Researcher: The target is a GNAT family acetyltransferase from Alphaproteobacteria: MTAVTLDASGLRLRSTDIADLTFVREAESAPENRAFVGQWTEAEHAACMDDADCRHLVIEDPRNGELLGYVVLQGLRDPSRAMLLRRLVVARKGRGAGPRAVEAVIRHCFDDCGLHRLWLEVREDNPAARRIYERFGFVTEGRQRESVKVGESYVDTLWMSMLENEYAARSRSASKIAPRWSDLR

The starting design is a 90-residue minibinder: MREKYEVELEPSPFKSGKAKKYRSKKDGTLFIIFEDKKGDLRLYMYNKKTKRAFDGVRKKSEKSKKFKDSKGRKIELVREGKNKAIFEVD

Here is the predicted structure of the unmutated complex.
């Protein structure tokens, strides 16, 4: 599997190294993330890094190398050119890293991977994440009733997706209205 | 059948991101082994079919470490000098 490094939206996405896994575990287990992100062992993360169908990336500040979060994508070998955004975890909230990371992932998937469809599940009780995905144009496809057990209760998840023609249209519209999208290419 | 792996550890696995990887011929289990920055020897095991994972640590103060997974499979991890390790799995 070829190592990935790309800069977008003031962030760097790069392939995760074994040395990053302590940070990855700390980010996903932090109180603000633990409620919404499954907990993997380091062995499970490392296996994802070795799986040709998966892409495990860290998010870092390209200026100083600070680790800001991590991303897991699945479906690189899907013949339908569809990938699941399995995880997007930001270690520090309130610095705008969430929206910037989503944008960087979208660009990576469509521009670099040649994707037709990027899809995700988001818990109904996670409105911050839902708002970010909606702002970037993800479309709700359905609701999976009581699909996640949280303690002794159950919550619904929403399925959301973006298609390549929707991505292309947003890129063209952003170019016409303002050069903001030209900064993101 | 018991599998034995003799490993030459990477000198700077955290700098290069490189760790030694092996696959079980018996069941396809992925093994990843490296020395962490504390000097502890780490062994990650994952079987994609069964979704079973194991994360073992032999601290540098220990001569060897024996583990059992949830199914009672025996694992032994030994440091044999500066850059060498052995691990064995049932």

How does it sit?

Modeller: All structures and binding effects here are computed predictions, not measurements. The binder lays a sheet against a largely helical, acidic patch. Its Lys21 and Arg23 form salt bridges with target Asp50, Arg42 with target Glu42, and Lys48 with target Asp51. Binder Tyr44 packs against target Ile18, Glu42, Ala43 and Ala46 and hydrogen-bonds to that glutamate. Around it, binder Leu30, Ile32, Phe34 and Tyr46 cover target Ile18, Ala46 and Ala47.

Researcher: What does Arg23Glu + Arg42Glu + Phe54Gln do?

Modeller: It is expected to hurt, and no reliable pose emerges. Both arginines paired with target acids, Asp50 and Glu42, so glutamates probably turn attraction into repulsion. Binder Phe54 only grazed the target.

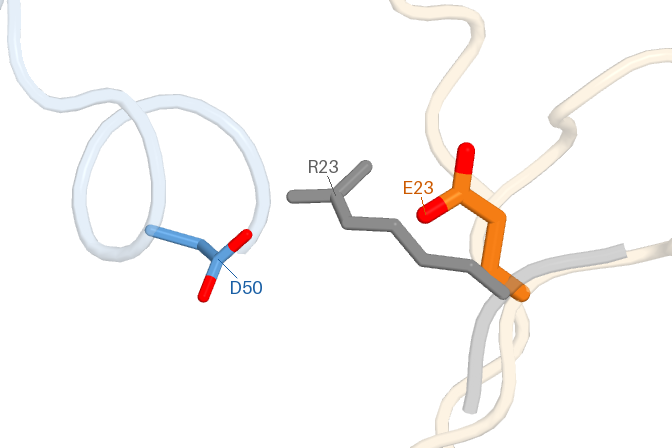
Arg23Glu near target Asp50, overlaid on the earlier pose, with the old side chain gray, the new orange and target residues blue. Dashes in these pictures mark polar contacts in a single prediction; the discussion ignores those that don't recur across predictions.

Researcher: And Phe14Val + Phe34Gln?

Modeller: The modelled interface deteriorates, with no trustworthy placement. Binder Phe14 had no stable contact, but Phe34 rested on target Ile18, where polar glutamine is plausibly a poorer partner.

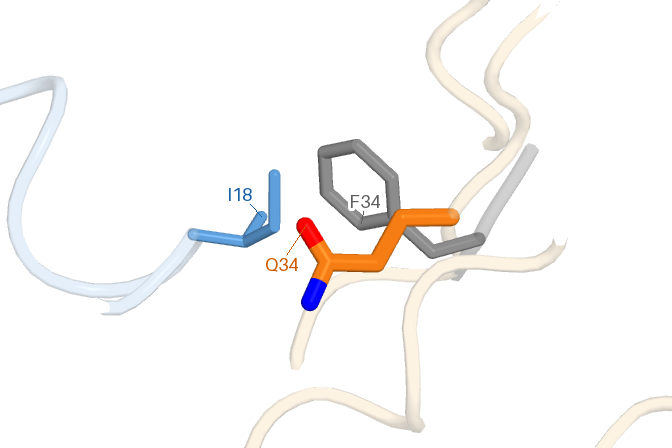
Phe34Gln beside target Ile18, overlaid on the earlier pose.

Researcher: How about Phe14Pro + Leu30Met + Asp55Glu?

Modeller: The modelled interface is about as good as before, so the starting design remains the current lead. Met30 adds packing on target Ala46, while binder Ile32 loses it. Glu55 hydrogen-bonds to the backbone of target Glu42 but stays near its negative charge, and Pro14 makes no lasting contact. Gains and losses may cancel.

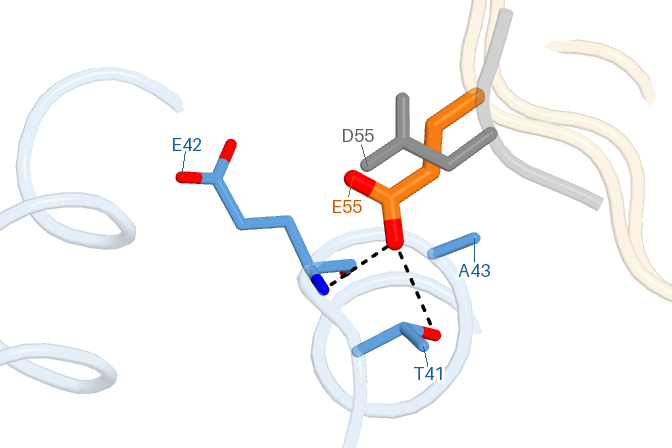
Asp55Glu with target Thr41, Glu42 and Ala43.

Researcher: What about Ser16Thr + Phe54Leu?

Modeller: This is expected to help and becomes the current lead. Loop residue Thr16 now brushes target Asp17, and Leu54, like the phenylalanine, hardly reaches target Ala43. Binder Asp55 gains packing on target Thr41 and Glu42, while Arg42 loses its salt bridge. These contacts offer no clear explanation.

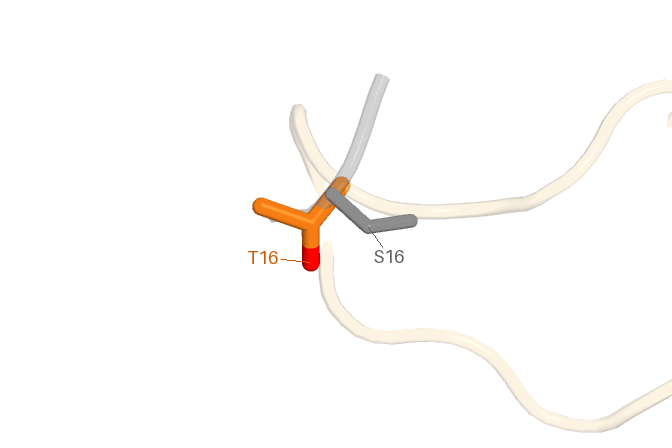
Ser16Thr, with no target residue close enough to draw.

Researcher: What happens with Lys21Glu + Arg42Lys + Tyr44Asp?

Modeller: The modelled interface deteriorates sharply, leaving no dependable pose. Glu21 replaces a salt-bridge partner of target Asp50 with a like charge, and Asp44 swaps the central ring for an acid near target Glu42. Either could be costly, whereas binder Arg42 was only in light contact.

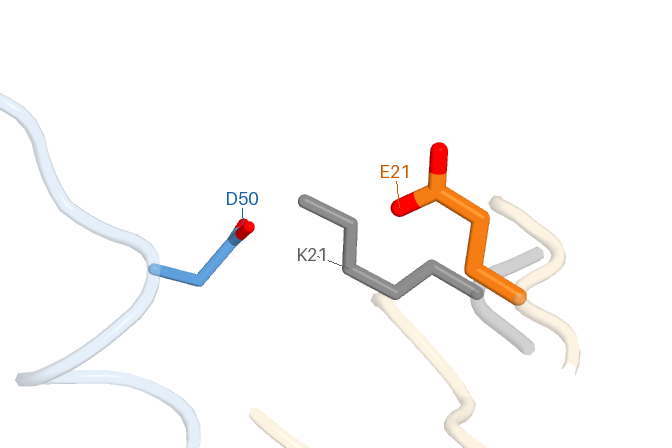
Lys21Glu near target Asp50, overlaid on the earlier pose.

Researcher: And Lys21Met + Tyr44His + Tyr46Ser?

Modeller: It is expected to hurt. Uncharged Met21 gives up the bridge to target Asp50. His44 keeps the hydrogen bond to target Glu42 but no longer covers Ala46. Ser46 only skims the target helix where tyrosine packed on Ala43, Glu44 and Ala47. The smaller side chains probably leave this face underfilled.

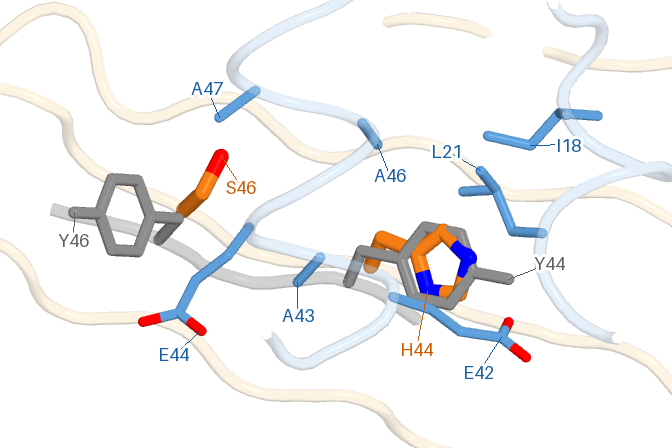
Tyr44His and Tyr46Ser with target Ile18, Leu21, Glu42, Ala43, Glu44, Ala46 and Ala47.

Researcher: What does Arg42Lys + Met45Ala give?

Modeller: The modelled interface improves, making this the current lead. Where arginine grazed target Glu42, Lys42 hydrogen-bonds to target Thr22. Position 45 remains marginal to the interface, and binder Phe34 gains packing on target Ala19. The new bond may contribute, though the replacements cannot be separated.

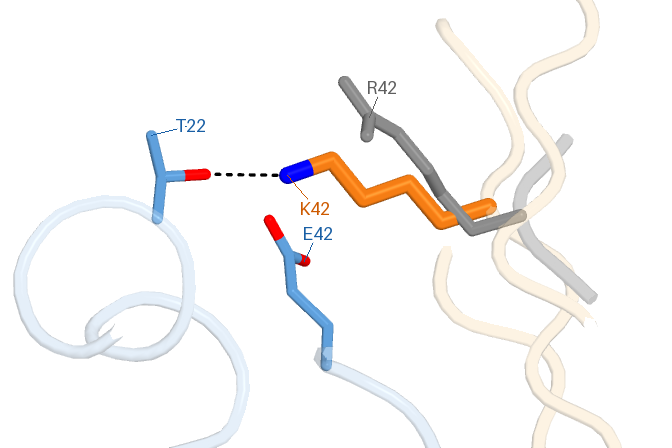
Arg42Lys with target Thr22 and Glu42.

Researcher: How does Pro13Phe + Arg23Leu + Asp55Asn fare?

Modeller: It is expected to hurt badly, and the binder finds no convincing position. Leu23 cannot bridge to target Asp50, and Asn55 lacks the charge that pairs with target Arg25 in the current lead. Binder Pro13 had no steady contact, so the lost charges are likelier causes.

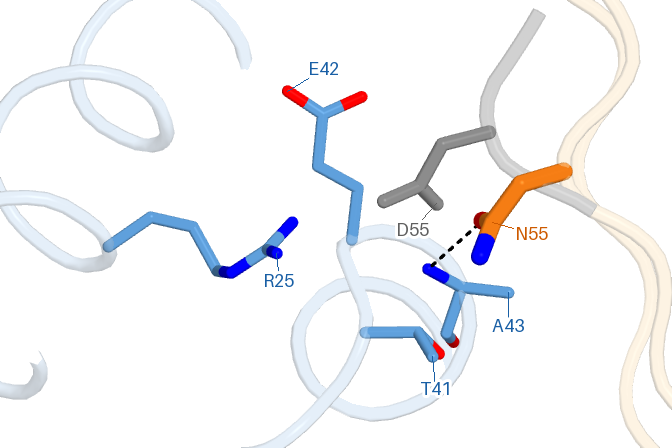
Asp55Asn with target Arg25, Thr41, Glu42 and Ala43.

Researcher: And Phe14Leu + Tyr46Trp + Asp55Tyr?

Modeller: The modelled interface deteriorates greatly, with no reliable pose. In the current lead, binder Phe14 packs on target Ala3 and Asp17, Tyr46 lies against the helix, and Asp55 bonds to the backbone of target Glu42 and Ala43. Larger rings at 46 and 55 may crowd those close approaches.

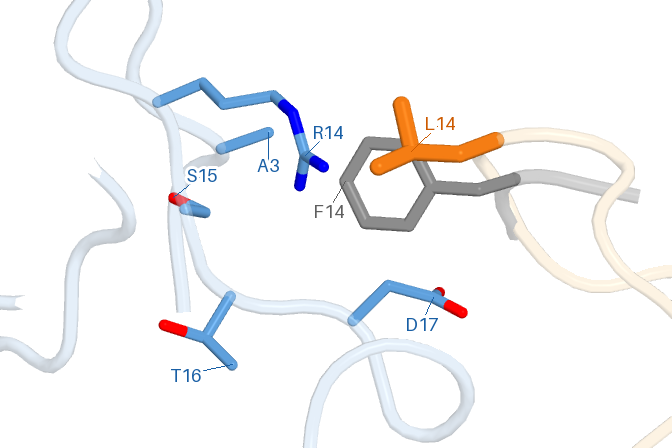
Phe14Leu with target Ala3, Arg14, Ser15, Thr16 and Asp17.

Researcher: What about Leu30Ile + Lys48Arg?

Modeller: The pair is expected to hurt considerably. Leucine packed on target Ala47 and Asp50, but Ile30, branched nearer its backbone, only brushes Asp50. Arg48, replacing a lysine that grazed target Asp51, bridges to Asp50, while binder Arg23 loses that bridge. Binder Ile32 and Tyr46 also shed packing, which the new bridge apparently cannot offset.

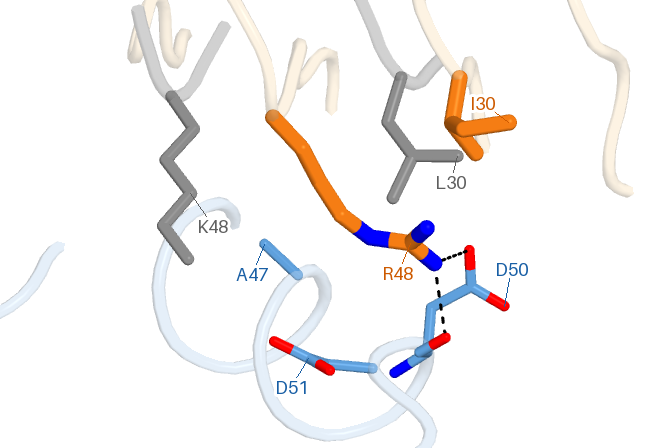
Lys48Arg and Leu30Ile with target Ala47, Asp50 and Asp51.

Researcher: And Ile32Leu + Tyr44Asp?

Modeller: The modelled interface deteriorates severely, and no credible pose remains. Binder Ile32 covered target Ala46, while Tyr44 packed on target Leu21, Glu42 and Ala43. Leucine is a conservative swap, so suspicion falls on aspartate, short and negative beside a target acid.

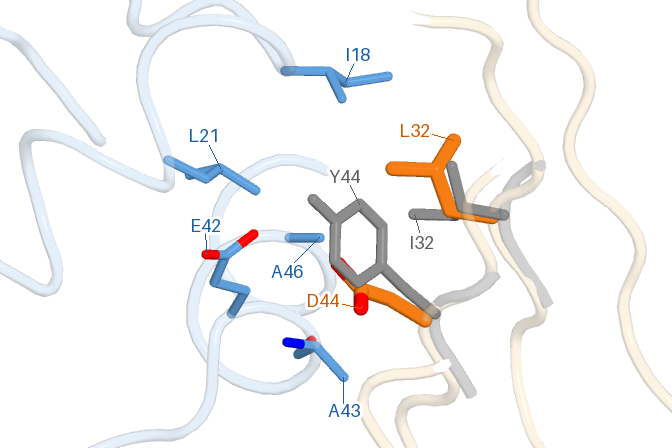
Tyr44Asp and Ile32Leu, overlaid on the earlier pose, with target Ile18, Leu21, Glu42, Ala43 and Ala46.

Researcher: What comes of Ala53Thr + Val57Ile + Arg58Leu?

Modeller: It is expected to help and takes over as the current lead. Alanine scarcely reached target Thr41, whereas Thr53, with its hydroxyl and methyl, both hydrogen-bonds to it and packs against it. Binder Tyr44 also regains target Ala46. Positions 57 and 58 make no stable contact before or after, so threonine is the likeliest contributor.

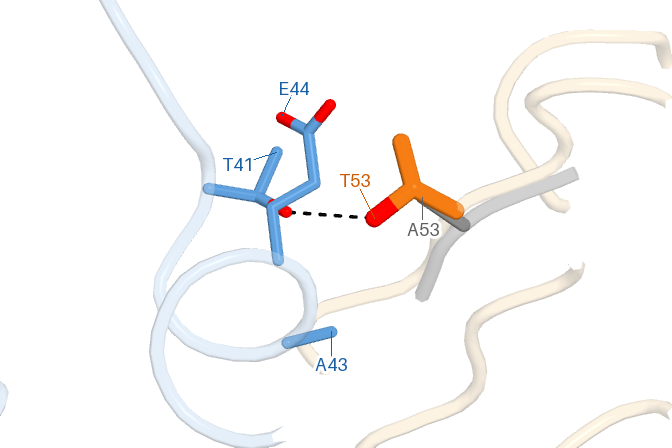
Ala53Thr with target Thr41, Ala43 and Glu44.

Researcher: How about Lys15Arg + Ala45Met + Thr53Asp?

Modeller: The modelled interface deteriorates markedly. Asp53 still packs on target Thr41 but loses the hydrogen bond and sits near negative target Glu44. Arg15 approaches positive target Arg14, where lysine had brushed target Asp17. Met45 stays peripheral, so charge repulsion is a plausible cause.

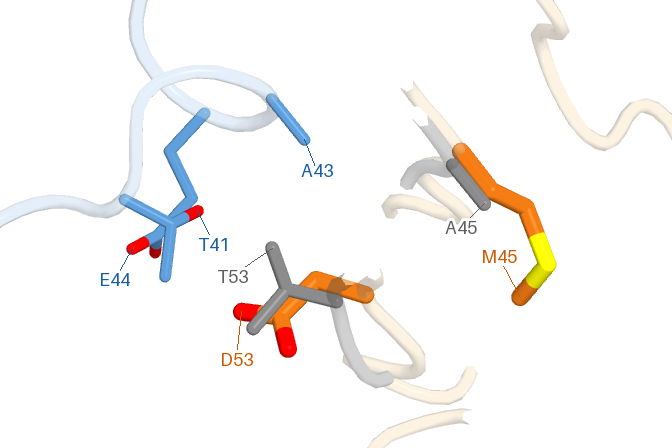
Thr53Asp and Ala45Met with target Thr41, Ala43 and Glu44.

Researcher: And Lys15Phe + Leu30Arg + Tyr46Trp?

Modeller: This is expected to hurt a great deal, and the pose becomes uncertain. Binder Lys15 had little contact, but Leu30 and Tyr46 both covered target Ala47. Charged arginine and bulky tryptophan may fit poorly over that small nonpolar side chain.

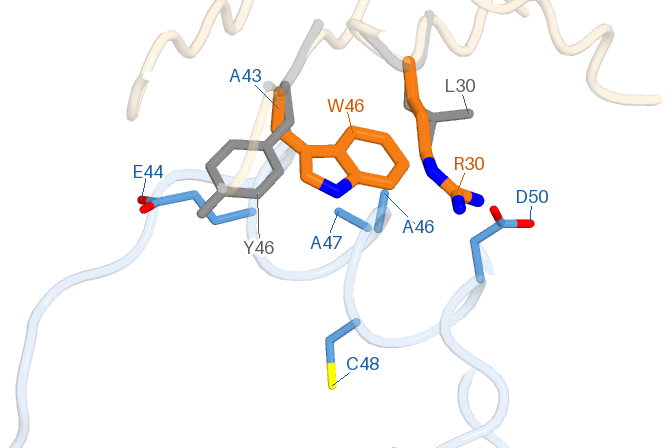
Tyr46Trp and Leu30Arg, overlaid on the earlier pose, with target Ala43, Glu44, Ala46, Ala47, Cys48 and Asp50.

Researcher: What does Phe14Tyr + Lys15Gly + Arg52Ala do?

Modeller: The modelled interface improves, and this variant is now the current lead. Binder Phe14 had no steady contact by this point. Tyr14 packs on target Ile18 and Asp50, hydrogen-bonds to Asp50, and pairs backbones with Ile18. Binder Thr16 gains hydrogen bonds to target Asp17. Gly15 touches only lightly and Ala52 makes no steady contact, but glycine's flexibility may let the loop settle as tyrosine's hydroxyl anchors it.

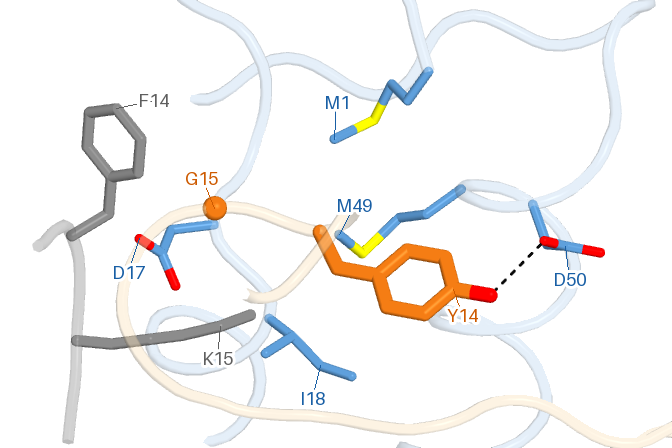
Phe14Tyr and Lys15Gly, with the old binder overlaid on the new pose, near target Met1, Asp17, Ile18, Met49 and Asp50.

Researcher: What about Tyr44Thr + Ala45Leu?

Modeller: It is expected to hurt heavily, with no dependable placement. Threonine keeps a hydroxyl but is probably too short to span target Ile18, Leu21, Glu42, Ala43 and Ala46 as the ring did. Binder Ala45 only grazed the target.

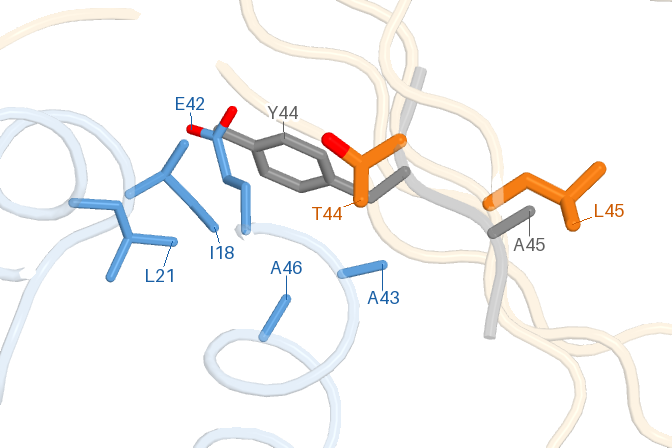
Tyr44Thr and Ala45Leu with target Ile18, Leu21, Glu42, Ala43 and Ala46.

Researcher: And Gly15Lys + Thr16Ser + Ile57Val?

Modeller: The modelled interface deteriorates. Ser16 lacks threonine's hydrogen bonds to target Asp17, and neither Lys15 nor Val57 holds a contact. Binder Tyr14, though unchanged, loses its hold on target Ile18 and its hydrogen bond to Asp50, suggesting that it depends on its loop neighbours.

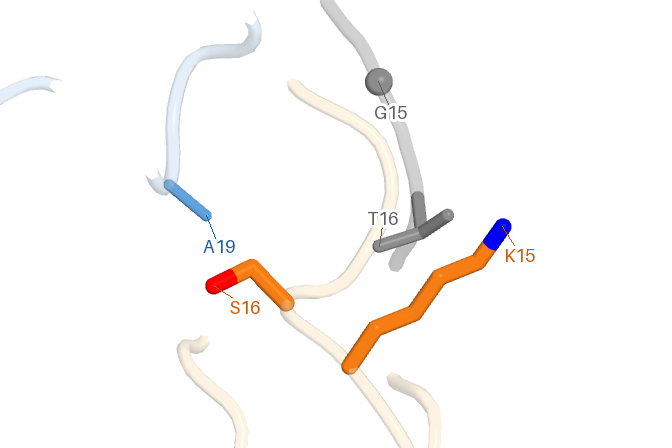
Thr16Ser and Gly15Lys near target Ala19, with the old binder overlaid on the new pose.

Researcher: Which design comes out best?

Modeller: The one carrying Phe14Tyr + Lys15Gly + Ser16Thr + Arg42Lys + Met45Ala + Arg52Ala + Ala53Thr + Phe54Leu + Val57Ile + Arg58Leu. Its modelled interface is confidently placed and far better than the starting one. Its sequence is: MREKYEVELEPSPYGTGKAKKYRSKKDGTLFIIFEDKKGDLKLYAYNKKTKATLDGILKKSEKSKKFKDSKGRKIELVREGKNKAIFEVD

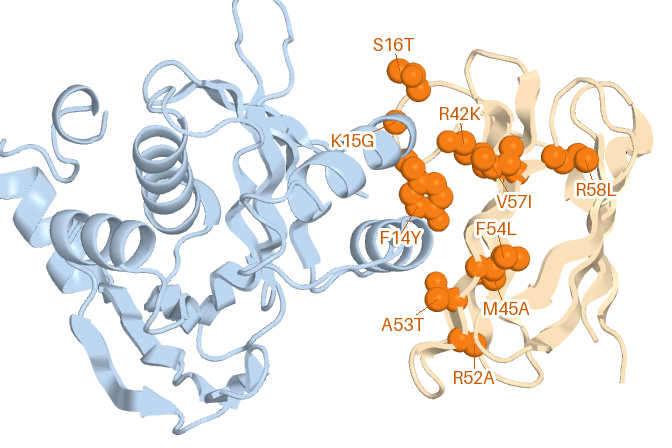
The final complex, with the target pale blue, the binder pale orange and side chains that differ from the start as orange spheres.

Researcher: So what does this target want from a binder?

Modeller: The predictions favor a snug aromatic and aliphatic centre with well-placed polar groups around it. Binder Tyr44 and Tyr46 cover the target helix from Glu42 to Ala47, supported by Leu30, Ile32 and Phe34, with Phe34 and Tyr44 reaching target Ile18. Positive Lys21 and Arg23 meet target Asp50. On the binder's edge, neutral Thr53 bonds to target Thr41, and Asp55 to the backbone of target Glu42 and Ala43. A Tyr14, Gly15, Thr16 loop engages target Asp17, Ile18 and Asp50.

Since the replacements came in groups, individual blame is uncertain. Still, the predictions argue against acids at binder positions 21, 23, 42, 44 and 53, smaller residues at 44, serine or tryptophan at 46, isoleucine or arginine at 30, and glutamine at 34.